How can a small helical protein grip a surface where greasy side chains lie among charged ones? This site, on a ribosomal protein from Bdelloidea, mixes isoleucines, prolines and phenylalanines with arginines, lysines and glutamates. A binder must cover the nonpolar parts while leaving the polar groups with water or a partner.

Target sequence: MSSTSKISREALHKSVDELLSYSHNKRKRNFIETIELQIILKNYNTLREKRFCGSIRLPYTIRPRHKICLYGDEEHCNEARTNNIPCMTTEDLKRLNKDKKKKRNLEHRYHTFLASETIIRLIPRLLGPGLGKAGKFPTLITHNETLAGKVQQIKSTLRVQLKKHANINVAIGHVNMTIEQVMINTNMSINFIIQLLRKKWANIEKIFIKSTMGKCHRLY

Starting binder, 66 residues: SEEELEEIERTLRRFMRLWEFFEEELEEAEEEDDDDDEDLVEYKFWLRMVLEEVEEPYEETRRQLQ

Predicted structure:
């Protein structure tokens, strides 16, 4: 892929090796550090890019401990129970909407919410625009897909959205991955982001990679 | 089979109704023109995302008719 030809394989390997070595030597806590990609843009006109978003499923899991909760109909909740995935019914959601403290606690506990077709239609009327700042809007799950498959998809999917700032910060992996796995996810992520940009590499000023607790390593 | 075709058509109708619902919600949200309201911006973005998430299984199901 020619899009990453501006980042040498040797430089990427060195940066990832140093990043992982530092994280393993400083790792005293029982949490898994995320590896993040930071891309600083230039020559970017926010007016022309007001619908800039995209997603790509990476070959290696980004967030192995990603906590997911389902707002499910009866069929999905039965499937969730079988797969040990936390779920809530429509009645639970309505009660939750009346209790801000429980709602906030639930939103802190889970990273992503899924919603069945019938329940996702309730979201605009129950929560509306206010959920974006204080809470988390759910992702649709249909009966055309399995719950276990959707959960794995979410854990491996890179989602990119450029809002009002010309910086992109995305998770692409974790410190328990091998060097090669991180390099593959990194290359695919950079190529994907460049293809979303109108001017490709001309829109890129700097690229960094870092672990949660570590320093930034410059790739570009 | 005739049973499979009827089920496919029912599924397409269900996806189309879901799409129409969120399209209407997006139209209402677009009437408010306030790019500085981050909650409104995130809500509009979510509505577009749901529309996109319905389109894929709809098209996949529709191809089964052909």
């Amino acid at each position: 892929m020619s899009s990453t030809s501006k980042i040498s394989r040797e430089a990427l390997h060195k940066s990832v090796d140093e990043l992982l070595s530092y994280s393993h030597n400083k790792r005293k806590r029982n949490f898994i550090e995320t590896i993040e990609l930071q891309i600083i843009l230039k020559n970017y006109n926010t007016l022309r890019e007001k619908r800039f978003c995209g997603s790509i499923r990476l070959p290696y899991t980004i967030r192995p401990r990603h906590k997911i909760c389902l707002y499910g109909d009866e069929e999905h909740c039965n499937e969730a129970r079988t797969n040990n995935i936390p779920c809530m019914t429509t009645e639970d959601l309505k009660r939750l909407n009346k209790d801000k403290k429980k709602k906030r606690n639930l939103e802190h506990r889970y990273h992503t919410f899924l919603a069945s077709e019938t329940i996702i239609r309730l979201i605009p009327r129950l929560l509306g625009p206010g959920l974006g700042k204080a809470g988390k809007f759910p992702t649709l799950i249909t009966h055309n897909e399995t719950l276990a498959g959707k959960v794995q998809q979410i854990k491996s999917t890179l989602r990119v959205q450029l809002k009002k700032h010309a910086n992109i910060n995305v998770a692409i992996g974790h410190v328990n991955m091998t060097i090669e796995q991180v390099m593959i996810n990194t290359n695919m992520s950079i190529n994907f982001i460049i293809q979303l940009l109108r001017k490709k590499w001309a829109n890129i000023e700097k690229i960094f990679i870092k672990s949660t607790m570590g320093k930034c390593h410059r790739l570009y | 089979s005739e049973e499979e075709l009827e089920e496919i058509e029912r599924t397409l109708r269900r996806f189309m109704r879901l799409w129409e619902f969120f399209e209407e919600e997006l139209e209402e949200a677009e009437e408010e023109d306030d790019d500085d309201d981050e909650d409104l911006v995130e809500y509009k973005f979510w509505l577009r995302m749901v529309l996109e998430e319905v389109e894929e299984p709809y098209e996949e199901t529709r191809r089964q008719l052909q």

All structures and outcomes here are predicted by a model, and none is measured. Each variant mutates the parent sequence, meaning the best binder so far.

Q: Binder Arg14 forms a salt bridge with target Glu117, while binder Glu38 has no lasting partner. What follows from arginine 14 to threonine and glutamate 38 to arginine?

A: The variant ranks lower. Thr14 only grazes Glu117, Arg38 finds no partner, and binder Asp39 loses its hydrogen bond to the backbone of target Lys133. The missing salt bridge is a plausible cause, though neither mutation is tested alone.

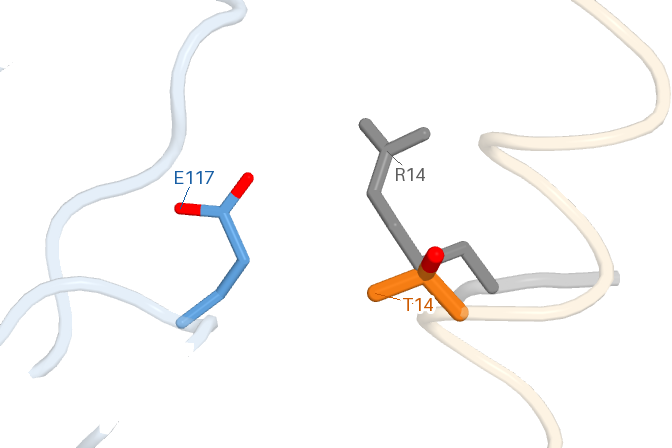
Arginine 14 to threonine beside target Glu117, with the old side chain gray, the new one orange and target residues blue. Here and below, any dashes link polar atoms that lie close in one sampled model; some don't hold up in repeat predictions, and the text doesn't count them.

Q: What about phenylalanine 15 to histidine, glutamate 42 to aspartate, phenylalanine 45 to histidine and tryptophan 46 to isoleucine? On the target, the first touches Thr142, the second pairs with Lys163, and the third meets Cys53 and Gln161. The tryptophan lies against Ile120, Ile123, Pro124, Phe137 and Pro138, hydrogen bonding to the backbone of Pro138.

A: These are predicted to be very damaging, and no reliable binding arrangement emerges. Isoleucine lacks the broad ring and its NH donor, which probably contributes.

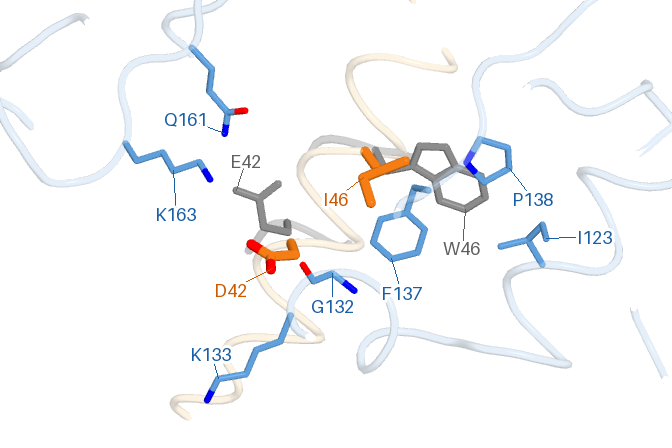
Tryptophan 46 to isoleucine and glutamate 42 to aspartate, overlaid on the parent's pose near target Ile123, Phe137, Pro138 and Lys163.

Q: Binder Asp39 bonds to the backbone of target Lys133, and binder Trp46 covers that nonpolar patch. How do aspartate 39 to glycine and tryptophan 46 to tyrosine fare?

A: The modelled interaction gets far weaker, and the binder's placement is uncertain. Tyrosine may fit the patch poorly, and glycine may loosen the second helix.

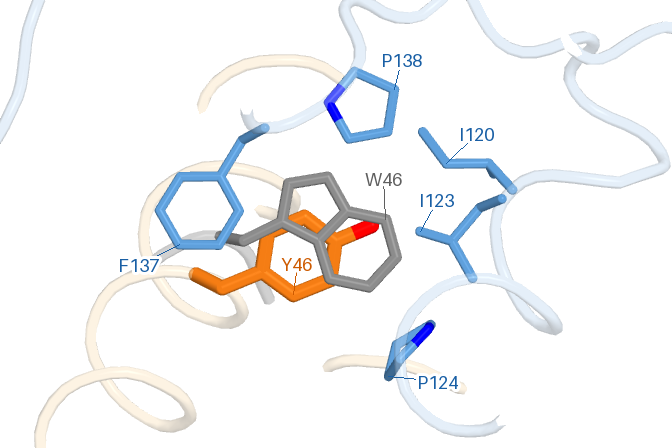
Tryptophan 46 to tyrosine among target Ile120, Ile123, Pro124, Phe137 and Pro138.

Q: Binder Pro57 brushes target Thr142 and Asn144, while the binder's terminal Gln66 holds no contact. What do proline 57 to tyrosine and glutamine 66 to asparagine do?

A: They are predicted to be tolerated, ranking about level, and the parent sequence stays. Tyr57 rests on target Leu140, Thr142 and Glu145, with hydrogen bonds to Glu145, Lys150 and the Leu140 backbone. Binder Glu53 stops packing against Leu140, which may offset these gains.

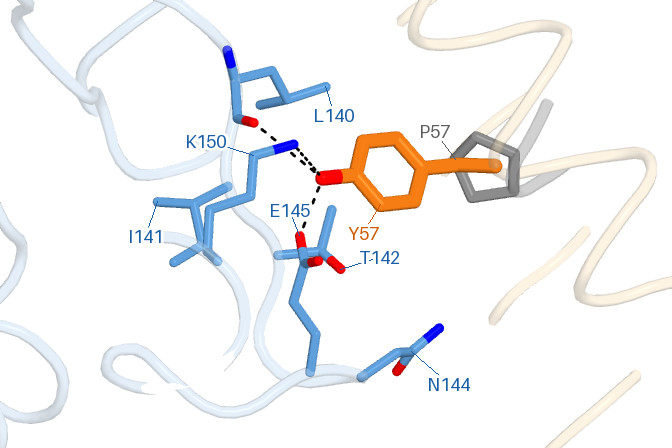
Proline 57 to tyrosine near target Leu140, Thr142, Glu145 and Lys150.

Q: Binder Tyr43 spans target Pro124, Gly128, Pro129 and Phe137. What if tyrosine 43 to isoleucine accompanies proline 57 to histidine, at the light contact just seen?

A: This variant ranks far lower. His57 reaches target Thr142 and Glu145, but Ile43 keeps only Phe137. A short, branched side chain probably cannot cover the prolines as a ring does.

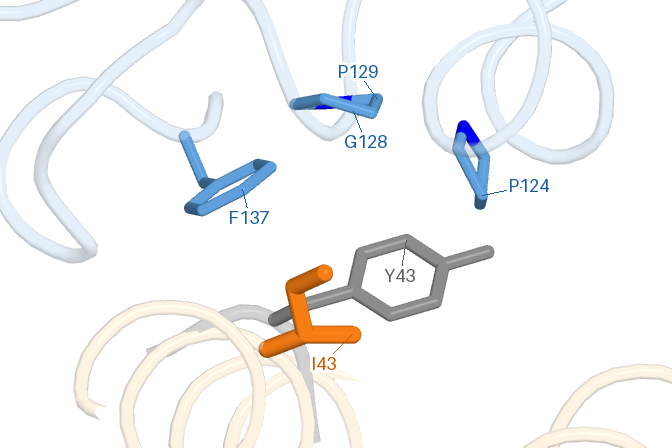
Tyrosine 43 to isoleucine beside target Pro124, Gly128, Pro129 and Phe137.

Q: Binder Phe21, in the first helix, leans on target Arg121. What comes of phenylalanine 21 to leucine, with the unengaged glutamate 38 to asparagine?

A: The modelled interaction gets much weaker. Leu21 still touches Arg121, but binder Phe22 loses that arginine and binder Tyr43 loses target Pro124. The ring may support its neighbours' packing, although losing the charge at 38 could also matter.

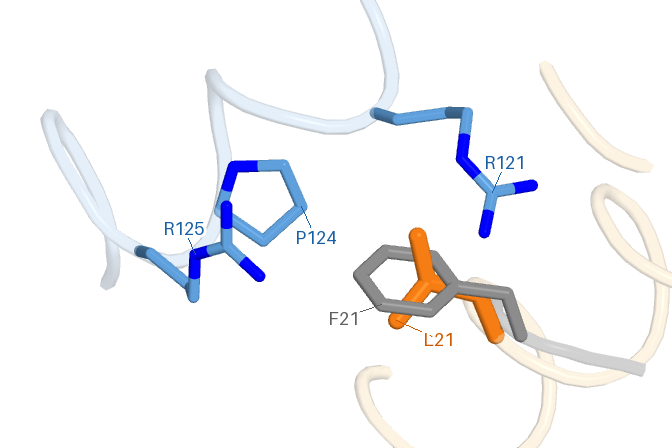
Phenylalanine 21 to leucine near target Arg121, Pro124 and Arg125.

Q: Binder Tyr43 and Trp46 share target Pro124 and Phe137. Where do tyrosine 43 to methionine and tryptophan 46 to tyrosine rank?

A: They rank far lower, without a dependable pose. Changing both rings likely spoils the fit to their shared surface.

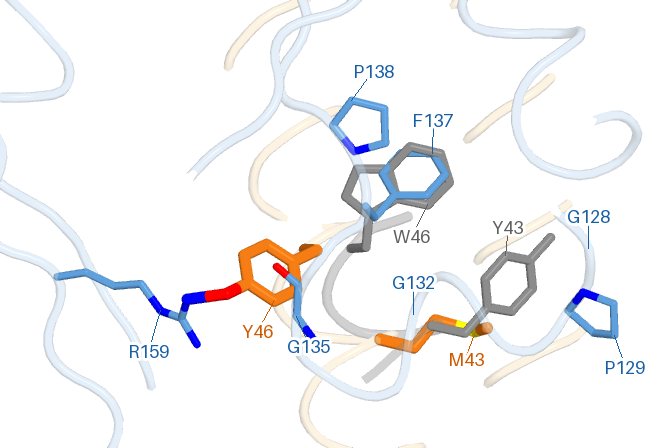
Tryptophan 46 to tyrosine and tyrosine 43 to methionine near target Gly128, Pro129, Phe137 and Pro138.

Q: Binder Glu38 is free, and binder Glu42 pairs with target Lys163. What is the effect of glutamate 38 to leucine and glutamate 42 to tyrosine?

A: The pair is predicted to be damaging. Leu38 meets target Arg51, while Tyr42 touches target Gly132 and Gln161 and bonds to the Leu162 backbone. However, the salt bridge goes, as do binder Asp39's hydrogen bond and binder Phe45's contact with Gln161. Acids may suit this basic region better.

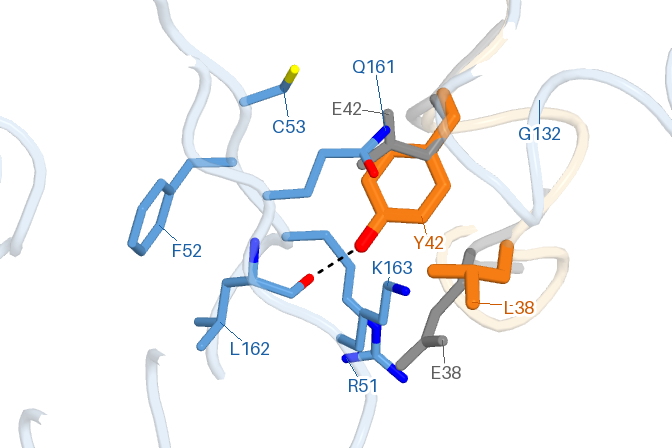
Glutamate 42 to tyrosine and glutamate 38 to leucine near target Arg51, Gln161 and Lys163, with the parent overlaid on the variant's pose.

Q: Consider phenylalanine 15 to lysine, phenylalanine 22 to valine, glutamate 25 to tyrosine and tryptophan 46 to leucine. On the target, the first touches Thr142, the second Ile120, Arg121 and Pro124, the third Pro124, and the last the nonpolar patch. What happens?

A: The variant ranks far lower and cannot be placed with confidence. Shrinking both Phe22 and Trp46 probably removes much of the nonpolar packing.

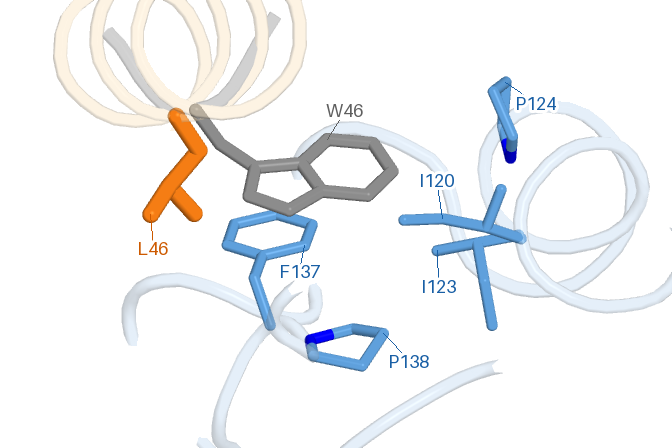
Tryptophan 46 to leucine, overlaid on the parent's pose among target Ile120, Pro124, Phe137 and Pro138.

Q: Next come phenylalanine 15 to tyrosine, phenylalanine 45 to methionine, glutamate 52 to glutamine and proline 57 to tyrosine. Phe15 and Pro57 sit by target Thr142, Phe45 lies on target Cys53 and Gln161, and binder Glu52 has no regular partner. How does this set compare?

A: The modelled interaction gets stronger, and this becomes the parent sequence. Tyr15 adds a hydrogen bond to Thr142. Met45 keeps the old contacts and adds target Arg51 and Phe52, while binder Val41 also reaches Arg51. Tyr57 covers target Leu140, Thr142 and Glu145, bonding to the last, and Gln52 stays free. Since Tyr57 earlier came with no gain, the hydroxyl at 15 or the flexible methionine may be responsible, but neither is isolated.

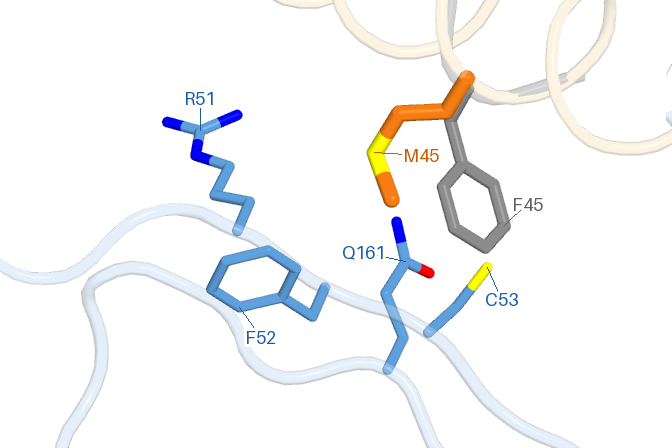
Phenylalanine 45 to methionine beside target Arg51, Phe52, Cys53 and Gln161.

Q: Binder Arg14, Phe21 and Met49 meet target Glu117, Arg121 and Arg159 respectively, and binder Glu38 remains free. What of arginine 14 to leucine, phenylalanine 21 to glutamine, glutamate 38 to aspartate and methionine 49 to leucine?

A: Together they are predicted to be severely damaging, leaving no trustworthy pose. Losing both the salt bridge and the ring is a likely reason, consistent with the earlier variants at 14 and 21.

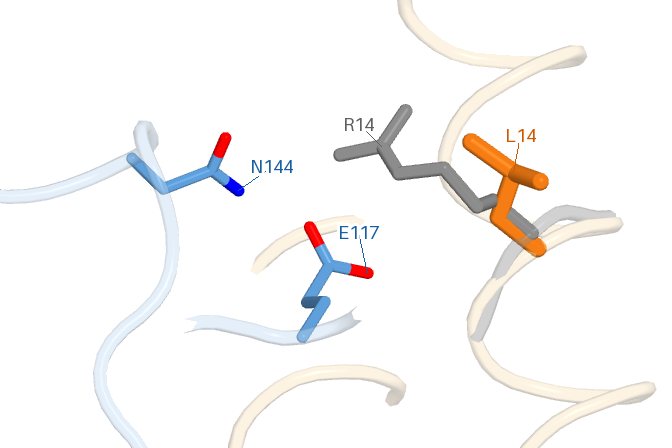
Arginine 14 to leucine, overlaid on the parent's pose near target Glu117 and Asn144.

Q: What results from phenylalanine 22 to leucine, aspartate 36 to isoleucine, valine 41 to serine and valine 50 to isoleucine? On the target, the first covers Ile120, Arg121 and Pro124, the second skims Lys164, and the valines touch Arg51 and Ile120 respectively.

A: The variant ranks far lower, with its docking unresolved. A lost ring and added bulk around Ile120 may disturb the fit, but there are no reliable contacts to check.

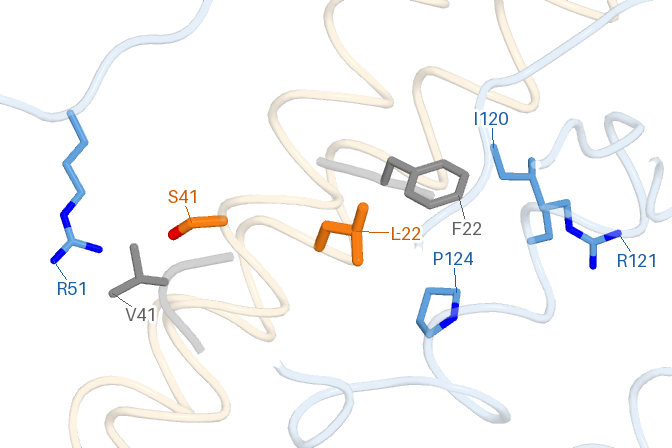
Phenylalanine 22 to leucine and valine 41 to serine, overlaid on the parent's pose near target Arg51, Ile120, Arg121 and Pro124.

Q: Binder Glu53 bonds to the backbone of target Leu140 and now pairs with target Arg159, while binder Glu32 sits unengaged in a loop. How do glutamate 32 to isoleucine and glutamate 53 to aspartate fare?

A: They are predicted to be advantageous, and both enter the parent sequence. Ile32 makes no persistent contact, and Asp53 only brushes target Thr139 and Leu140. The contacts do not explain this gain.

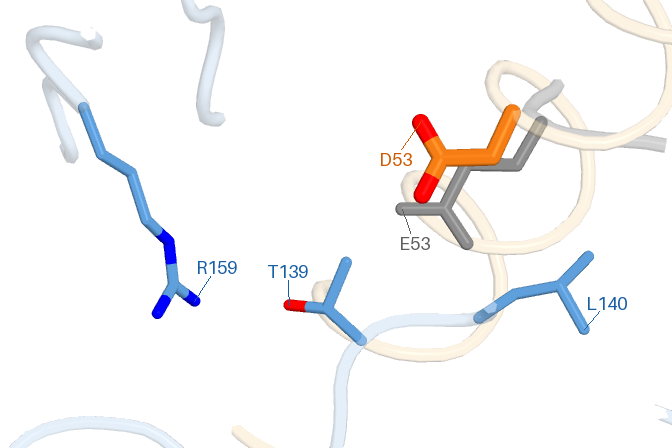
Glutamate 53 to aspartate beside target Thr139, Leu140 and Arg159.

Q: Binder Ile32 is off the interface, and binder Leu40 just reaches target Pro129. What about isoleucine 32 to valine and leucine 40 to aspartate?

A: The modelled interaction gets weaker. Neither new residue holds on to the target, so the cost may be indirect, perhaps because aspartate supports a helix poorly.

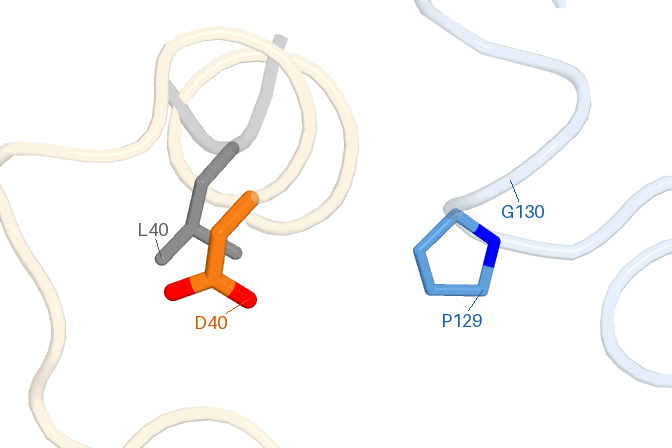
Leucine 40 to aspartate near target Pro129 and Gly130.

Q: Binder Glu25 rests on target Pro124, and binder Ala29 has no settled contact. What do glutamate 25 to methionine and alanine 29 to aspartate bring?

A: This variant ranks far lower. Met25 keeps Pro124, and binder Asp34 and Tyr57 gain target Leu47 and Lys150 respectively, but binder Phe22 loses target Arg121. These shifts hardly explain so large a drop, though Asp29 may unsettle the first helix.

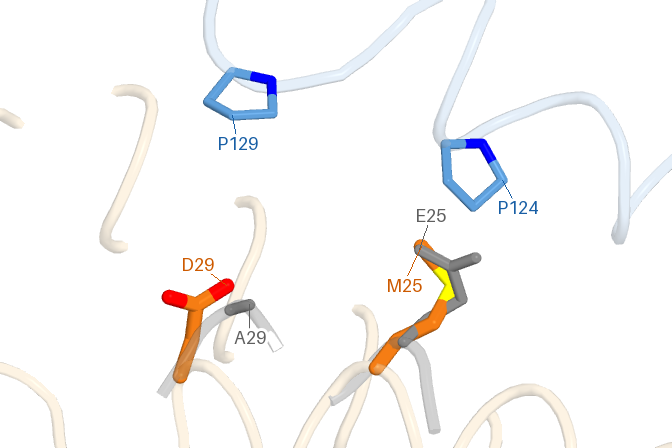
Glutamate 25 to methionine and alanine 29 to aspartate near target Pro124 and Pro129.

Q: Take leucine 18 to glycine, aspartate 39 to serine, methionine 45 to glutamate and methionine 49 to serine. On the target, the first touches Arg121 and Leu140, the second Gly132, the third Arg51, Phe52 and Gln161, and the fourth Cys53 and Arg159. What follows?

A: The set is predicted to be highly damaging, and no convincing complex emerges. Stripping nonpolar side chains from both helices probably removes too much packing.

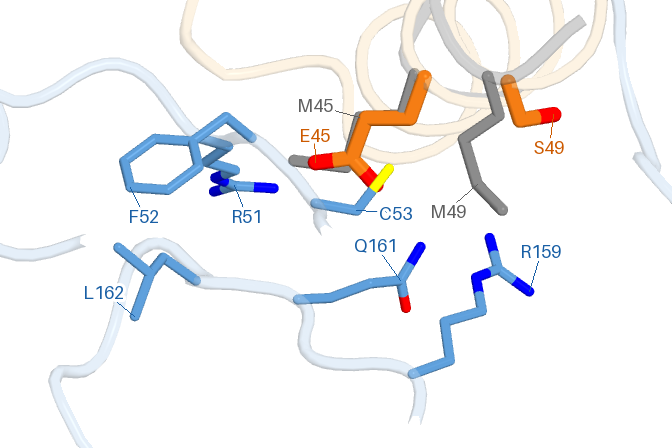
Methionine 45 to glutamate and methionine 49 to serine, overlaid on the parent's pose near target Arg51, Phe52, Cys53, Arg159 and Gln161.

The best design carries Tyr15, Ile32, Met45, Gln52, Asp53 and Tyr57. It ranks far higher than the start, and its interface is predicted with confidence.

Final binder: SEEELEEIERTLRRYMRLWEFFEEELEEAEEIDDDDDEDLVEYKMWLRMVLQDVEEYYEETRRQLQ

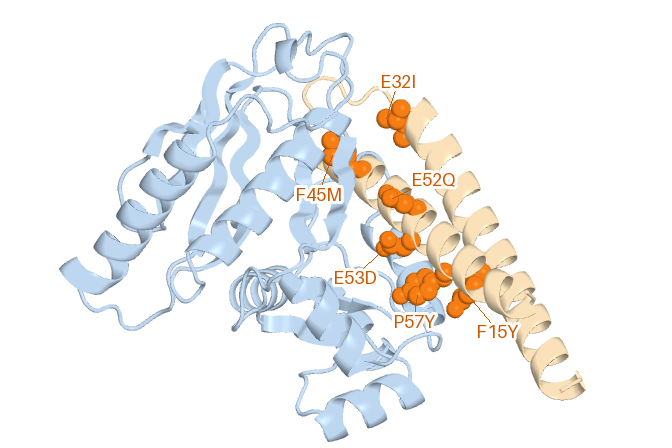
The final complex, with the target pale blue, the binder pale orange and side chains that differ from the start as orange spheres.

The predictions favor an aromatic centre, with binder Phe22, Tyr43 and Trp46 over the target surface around Ile120, Pro124 and Phe137. Every variant replacing Trp46 ranks far lower, although each carries other mutations. Beside this centre, they favor binder Leu18 and Phe21 against target Arg121, and a positive Arg14 facing target Glu117.

Along the edges, the favored binder places tyrosines at 15 and 57 to hydrogen bond with the target loop from Leu140 to Glu145, methionines at 45 and 49 on the target's strands, and glutamates at 38 and 42, which in the final model engage target Arg51 and Gln161. The predictions argue against shrinking the central rings, making packing residues polar and, more tentatively, putting glycine in the helices or aspartate at 29 or 40. Extra contacts alone do not ensure a higher rank.